Reading a minibinder's interface with a tail fiber assembly protein

One methionine stands out at this site: it sits on a helix of the target, and in the starting model, side chains from both a helix and a strand of the binder gather around it. The target is a tail fiber assembly protein from Gammaproteobacteria, possibly a single domain of it, and the binder is an 80-residue minibinder. All structures and binding outcomes here are computed, and none comes from an experiment.

Target sequence: MGFKKEIYQGVEYHFPDTFASAEDYLGSLGDTVVSPSIELEMQWEQVRLKRDRLIASTDWTQMTDAPLDDAKKAEFTAYRQALRDIPQNSSDPDAVVWPEKPTV

Starting binder: SPRPVNLFFEVKPGLSPVEIVRDLRRASPDEARRRIRRYFPDVTDERVDLLVLALEQGAPARFLLHSRGTPTIHWRVRVN

Computed backbone of the complex, before any changes:
């Protein structure tokens, strides 16, 4: 199957070459095939994945032999707690405020 | 500045678009590349690279229905 590229309204589109234009391809697409509640659930899943990856990326800072002074180690502990506290009772995953990762 | 790119992936009958997205999001980049080729066997290397980039950016997935009844997944990815 071949694909075309077209800039349409400032955005590059990759769509099947059986369509004459990006506009024609967009006109062939309808509404979502999943309910709004499933879309919201998936947005929260993505937030949780990002949170878990950020926490994991700082696991080294919690080791007793990490090359960090006590003040810097405490900054990372607080960062990790802020990540764990991100509320899931909010109805708006786009409103999540991500804490700033400490610098080393 | 990064340029926006809209990607559309048509889903084969019998596969779940939601489960595809979940499965790809859980995978490492190397495993995601293998899974993309299994889900979309005719995919080009360029489109695999773009989709992996979209996954790395945490780009939201939209779920659309083609007028011919084909479920379609849309990602918007920013390319440097």
């Amino acid at each position: 199957m071949g694909f075309k590229k077209e800039i349409y309204q400032g955005v590059e589109y990759h769509f099947p070459d059986t369509f004459a234009s990006a506009e024609d391809y967009l006109g062939s697409l309808g509404d979502t095939v999943v309910s709004p509640s499933i879309e919201l659930e998936m947005q929260w899943e993505q937030v949780r994945l990002k949170r878990d990856r950020l926490i994991a990326s700082t696991d080294w800072t919690q080791m007793t032999d990490a090359p960090l002074d006590d003040a810097k180690k405490a900054e990372f502990t607080a960062y990790r707690q802020a990540l764990r506290d991100i509320p899931q009772n909010s109805s708006d995953p786009d409103a999540v405020v991500w804490p700033e990762k400490p610098t080393v | 500045s990064p340029r926006p790119v809209n990607l559309f992936f048509e889903v084969k009958p019998g596969l779940s678009p939601v489960e595809i997205v979940r499965d790809l999001r859980r995978a490492s980049p190397d495993e995601a590349r293998r899974r993309i080729r299994r889900y979309f066997p005719d995919v080009t290397d360029e489109r695999v690279d773009l989709l992996v980039l979209a996954l790395e950016q945490g780009a939201p997935a939209r779920f659309l229905l083609h007028s011919r009844g084909t479920p379609t997944i849309h990602w918007r990815v920013r390319v440097n």

That methionine is the target's M42, and it meets the binder's V18, V21 and F63. Elsewhere, the binder's first strand pairs with the target strand carrying E12 and H14, while its second strand runs along the target from S28 to V34. Each design makes one substitution in the baseline, meaning the best binder so far, and is compared with it.

1. What happens with P4G, which puts glycine in the binder's first strand? Computed binding goes down sharply. In the baseline, P4 rests against the target's V11 and forms a backbone hydrogen bond with the target's E12. The new design cannot be placed on the target with confidence, so its contacts are unknown. Glycine can still hydrogen bond through its backbone, but it lacks proline's nonpolar ring and is much more flexible, and either difference could loosen this end of the strand.

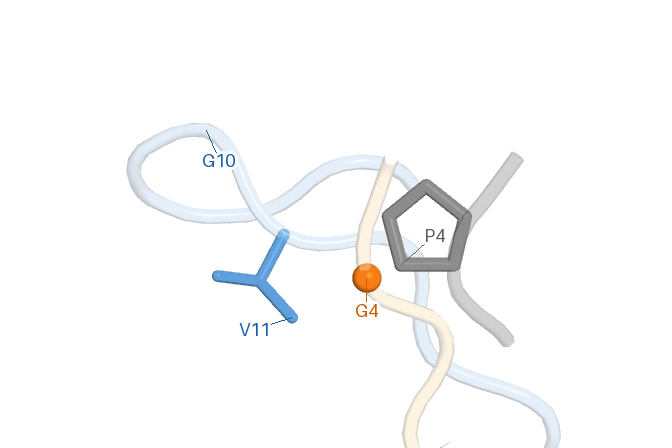
P4G is shown near the target's G10 and V11, with the old side chain in gray, the new one in orange and target residues in blue. Dashes in these pictures mark polar contacts in a single prediction; the text follows the consensus of the predictions, so the two can differ.

2. How does S67T fare, in the loop just after the binder's second strand? It comes out far behind in the prediction. S67 lies against the target's S28 and hydrogen bonds to its backbone through both main chain and side chain. With threonine, the model finds no dependable arrangement of the complex. The hydroxyl is still there, so the likely trouble is the added methyl group, which may crowd a close fit or turn the hydroxyl away.

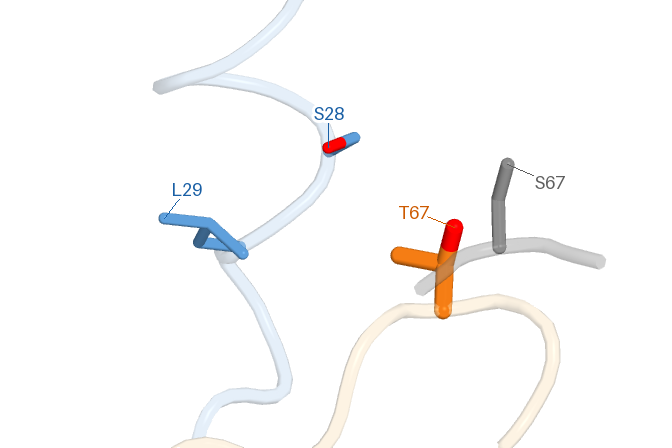
S67T is shown with the target's S28 and L29.

3. What does R47M do in the binder's third helix? This design is predicted to bind more weakly. R47 leans on the aromatic ring of the target's F3, while the placement of the methionine version is uncertain. Methionine might seem a natural partner for a ring, but arginine offers greater reach and a flat, positively charged tip, and these may matter more than a purely nonpolar surface.

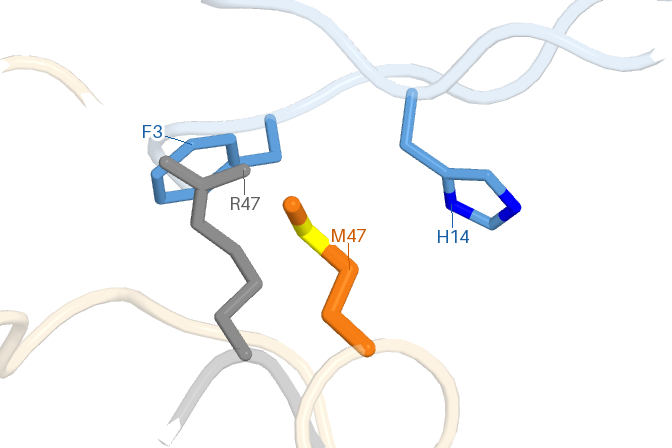
R47M appears beside the target's F3 and H14.

4. Back in the first strand, what comes of P4Y? Computed binding goes down, though less steeply than with glycine. No reliable model shows whether tyrosine keeps proline's contacts with the target's V11 and E12. Since both a smaller and a larger residue lose ground, the position probably benefits from proline's particular compact shape and restrained backbone.

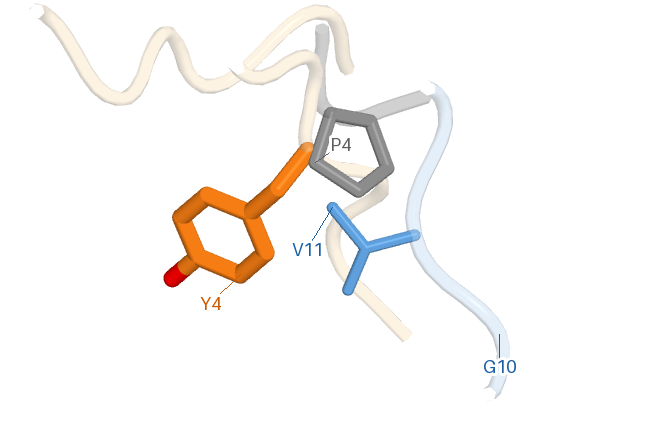
P4Y is drawn with the target's G10 and V11.

5. Where does R25A, in the binder's first helix, leave the design? It comes out behind in the prediction. R25 lies along the target's Q46 and hydrogen bonds to it, while its backbone accepts a hydrogen bond from the target's R53. The alanine design has no trustworthy pose. Alanine suits a helix well, but it cannot reach across to a glutamine or offer it a side-chain hydrogen bond, which plausibly accounts for the loss.

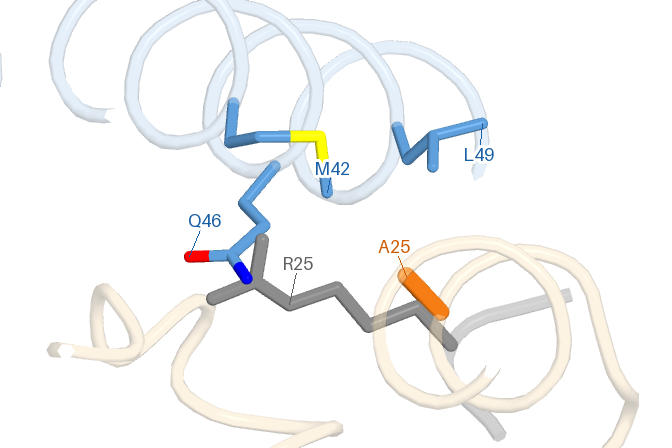
R25A is shown among the target's M42, Q46 and L49.

6. What follows when R47E reverses a charge in the third helix? The binder is predicted to bind more weakly. Arginine's contact with the target's F3 cannot be followed into the variant, whose position is unresolved. A carboxylate is a poor partner for the face of an aromatic ring, but neutral methionine also falls behind here, so losing arginine is a simpler explanation than gaining a negative charge.

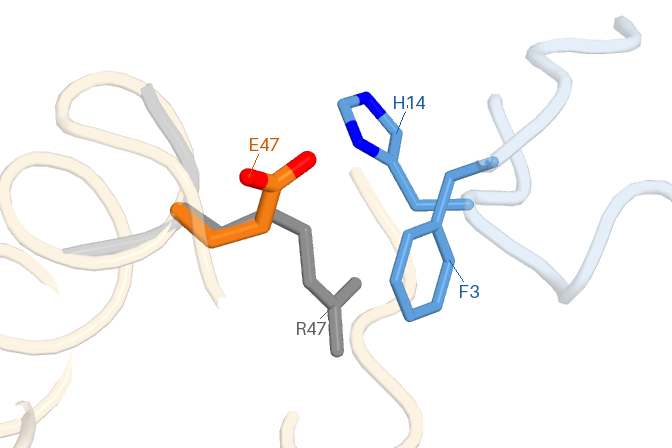
R47E, overlaid on the baseline's pose, is shown with the target's F3 and H14.

7. One residue earlier, how does E46Y compare? Computed binding falls a long way. The binder's E46 forms a salt bridge with the target's K5, and with tyrosine the model no longer settles on a convincing complex. Tyrosine has no negative charge to offer the lysine and needs more room, so a lost ion pair, crowding or both may be responsible.

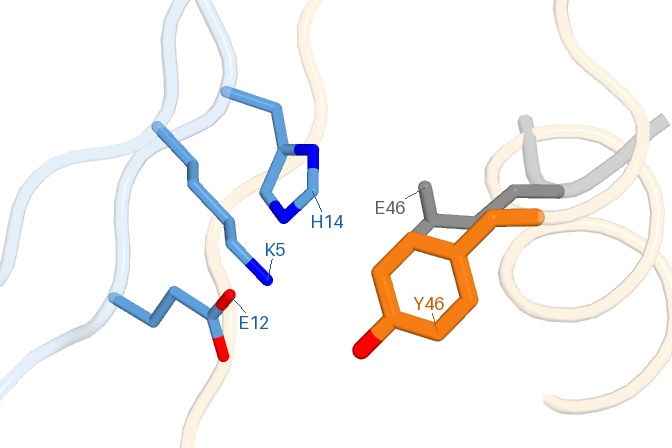
E46Y is drawn near the target's K5, E12 and H14.

8. What is the effect of L65T in the binder's second strand? The design is predicted to bind much more weakly. L65 makes backbone hydrogen bonds with the target's G30 and D31 and presses against the target's V33. The threonine design cannot be positioned reliably. Threonine generally favors strands, but it is shorter and more polar than leucine, so it probably covers the valine less well.

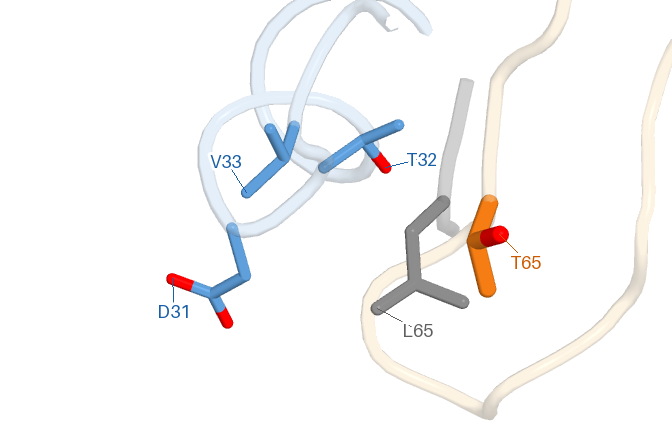
L65T appears with the target's D31, T32 and V33.

9. Next along that strand, what does H66D bring? Computed binding goes up, and this design becomes the baseline. H66 sits against the target's F19, S28 and L29 and hydrogen bonds to S28, whereas D66 only grazes them. The gains lie elsewhere: the binder's F8 forms a backbone hydrogen bond with the target's H14, its R47 also reaches H14, and its E10 meets the target's P16, although its N6 leaves the target's V11. A smaller side chain may let the binder settle more closely along its first strand.

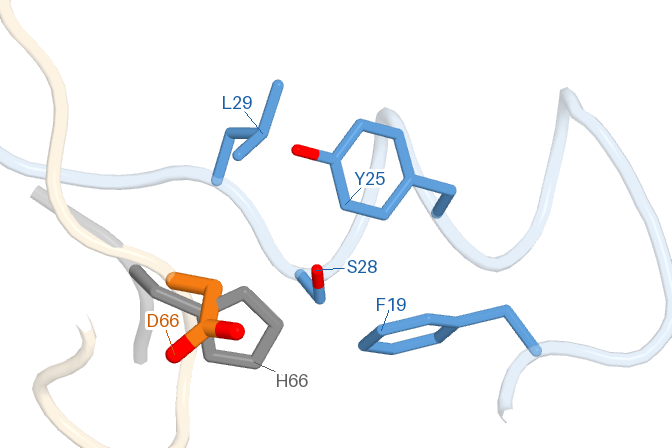
H66D is shown with the target's F19, Y25, S28 and L29.

10. How does the second strand respond to F63L? The design comes out far behind in the prediction. F63 hydrogen bonds through its backbone to the target's T32 and V33, and its ring lies on the target's V34 and M42. The leucine version yields no credible pose. Leucine is nonpolar too, but it may be too small and the wrong shape to span the valine and methionine as a flat ring does.

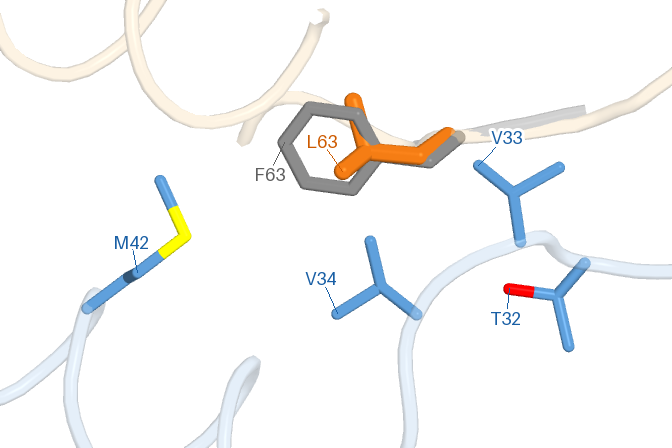
F63L, laid onto the baseline's pose, is shown with the target's T32, V33, V34 and M42.

11. What does D66G make of position 66? Computed binding drops steeply. D66 hardly meets the target's F19, S28 and L29, and the glycine design's placement is doubtful, so contacts do not explain the result. If aspartate helps by being smaller than histidine, that benefit has a limit: glycine may make the strand too flexible, or the negative charge may itself be useful.

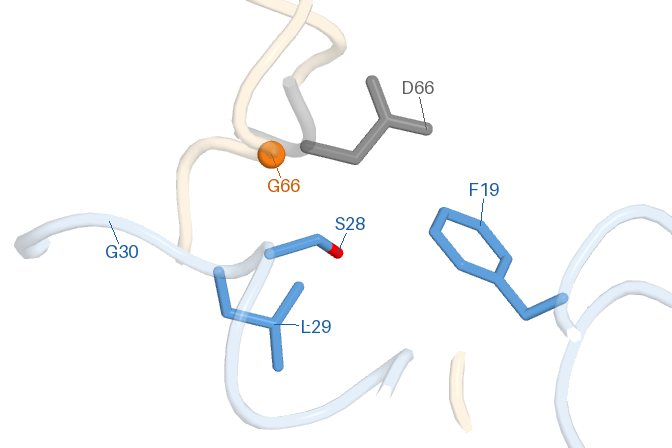
D66G is drawn with the target's F19, S28, L29 and G30.

12. What happens when L64I exchanges one isomer for another in the second strand? The binder is predicted to bind far more weakly. L64 nestles against the target's L29, and no dependable model is available for I64. Isoleucine branches closer to the backbone, so it may fit poorly at that leucine or disturb the neighboring backbone pairing.

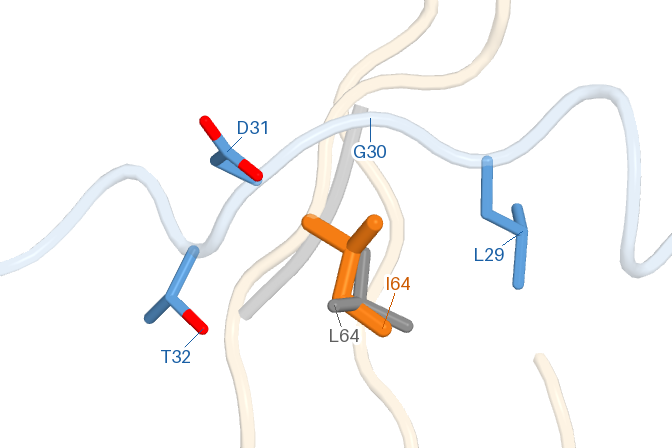
L64I is shown beside the target's L29, G30, D31 and T32.

13. How does P60K play out in the loop before the second strand? It comes out ahead in the prediction and is carried forward with H66D. P60 has no consistent contact with the target, while K60 forms a salt bridge with the target's D94. The binder's L64 slips off the target's L29 in this model, but the new ion pair appears to outweigh that. Lysine's long, flexible chain suits a charged partner beyond proline's reach.

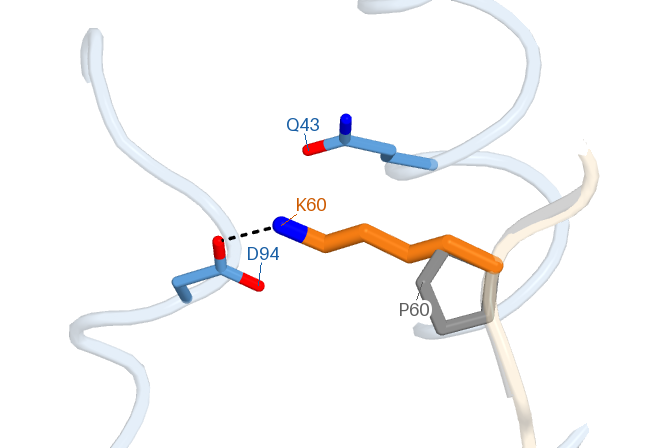
P60K appears with the target's Q43 and D94.

14. In the first helix, what results from R22S? Computed binding goes down by a wide margin. R22 forms salt bridges with the target's E41 and E45 and also lies against the target's M42. With serine, the complex is too uncertain to read. A short, neutral side chain can neither pair with the glutamates' charges nor cover the methionine as arginine does, which probably explains the drop.

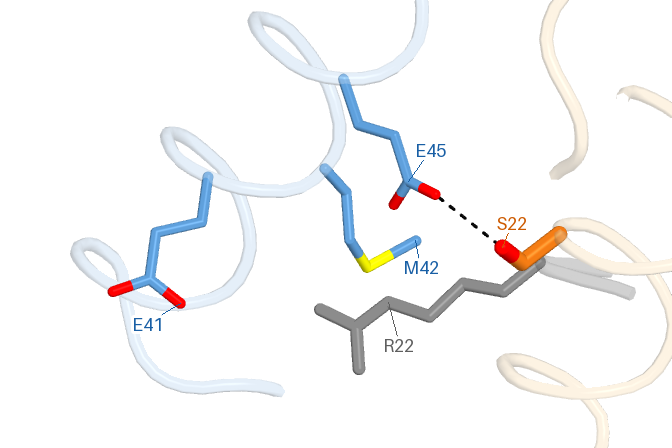
R22S is shown with the target's E41, M42 and E45.

15. What difference does E10M make in the binder's first strand? The design is predicted to bind much more weakly. E10 touches the target's P16, and M10 extends that contact to the target's M1 and F3, while the binder's N6 returns to the target's V11. However, the binder's F8 loses its backbone hydrogen bond with the target's H14, its R47 leaves H14, and its R68 loses a hydrogen bond to the target's T18. The extra nonpolar contact seems to come at the price of a less favorable seating overall.

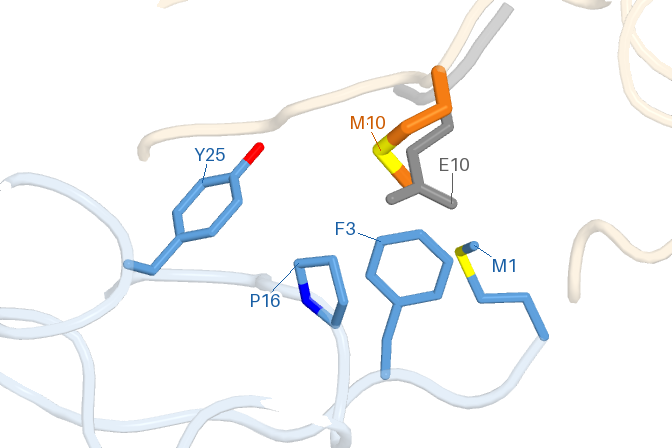
E10M is drawn among the target's M1, F3, P16 and Y25.

16. In the same strand, where does L7A land? It falls far behind in the prediction. L7 covers the target's H14, which A7 scarcely reaches. The binder's V5 and L50 now touch that histidine, but its R47 loses contact with it, and the hydrogen bond from its R68 to the target's T18 disappears. The neighbors apparently cannot replace a leucine lying directly on the ring.

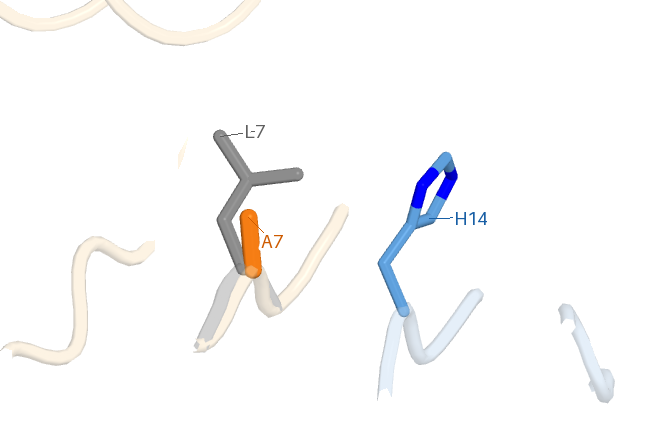
L7A is shown against the target's H14.

17. What does G58Y do in the loop before the second strand? Computed binding goes up, and the substitution joins H66D and P60K in the baseline. G58 offers only a backbone hydrogen bond to the target's Q46. Y58 keeps it and lays its ring against the target's Q46, K50 and R53, while the binder's R25 gains a hydrogen bond to the backbone of the target's M42. These long polar side chains have nonpolar stems, and an aromatic ring can also interact favorably with positive charges, so tyrosine probably makes use of surface that glycine leaves bare.

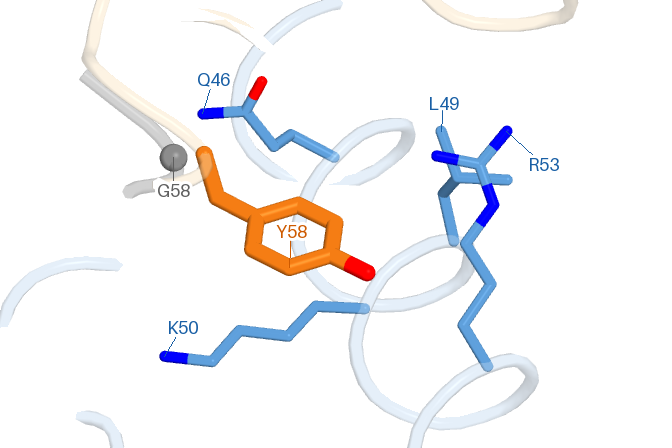
G58Y appears with the target's Q46, L49, K50 and R53.

18. At the same position, how does Y58K turn out? The design is predicted to bind far more weakly. Tyrosine's fit against the target's Q46, K50 and R53 gives way to a complex that cannot be modelled with confidence. Lysine removes the ring and would bring a positive charge close to the target's own lysine and arginine, so lost packing and repulsion may both contribute.

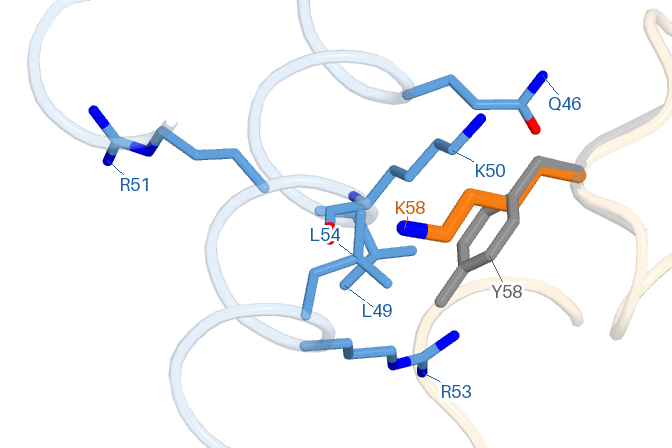
Y58K, overlaid on the baseline's pose, is shown with the target's Q46, L49, K50, R51, R53 and L54.

The best design overall is design 17, which carries G58Y, P60K and H66D. It comes out far ahead of the starting binder in the prediction, and its interface is modelled with confidence.

Final binder: SPRPVNLFFEVKPGLSPVEIVRDLRRASPDEARRRIRRYFPDVTDERVDLLVLALEQYAKARFLLDSRGTPTIHWRVRVN

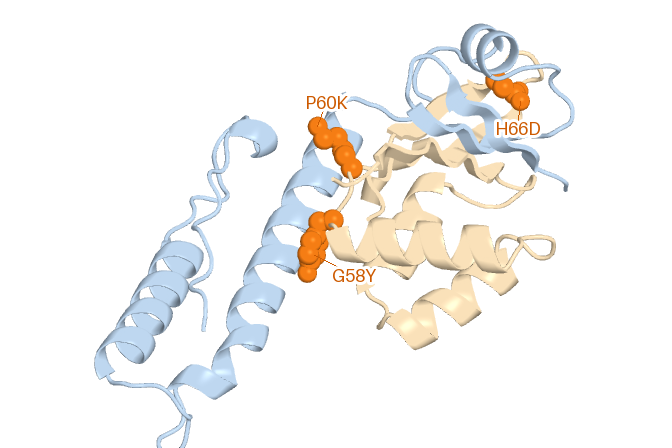
The whole final complex is shown with the target in pale blue, the binder in pale orange and the side chains that differ from the start as orange spheres.

The predictions favor a binder that pairs its backbone with the target at E12 and H14 on one side and from S28 to V33 on the other, with closely fitting side chains alongside. In the first strand, that means proline at 4 for the target's V11, leucine at 7 for the target's H14, and glutamate over methionine at 10. In and after the second strand, it means phenylalanine at 63 for the target's V34 and M42, leucines at 64 and 65 for the target's L29 and V33, aspartate at 66, and serine at 67 for the target's S28.

Around these strands, the predictions favor complementary charges: the binder's R22 for the target's E41 and E45, its E46 for the target's K5, and its K60 for the target's D94. They also favor arginines at 25 and 47, which reach the target's Q46 and F3, and tyrosine at 58 against the target's Q46, K50 and R53. They disfavor glycine at 4 or 66, branching next to the backbone at 64, 65 or 67, shorter replacements for the interface arginines, and lysine at 58, where the target is already positively charged.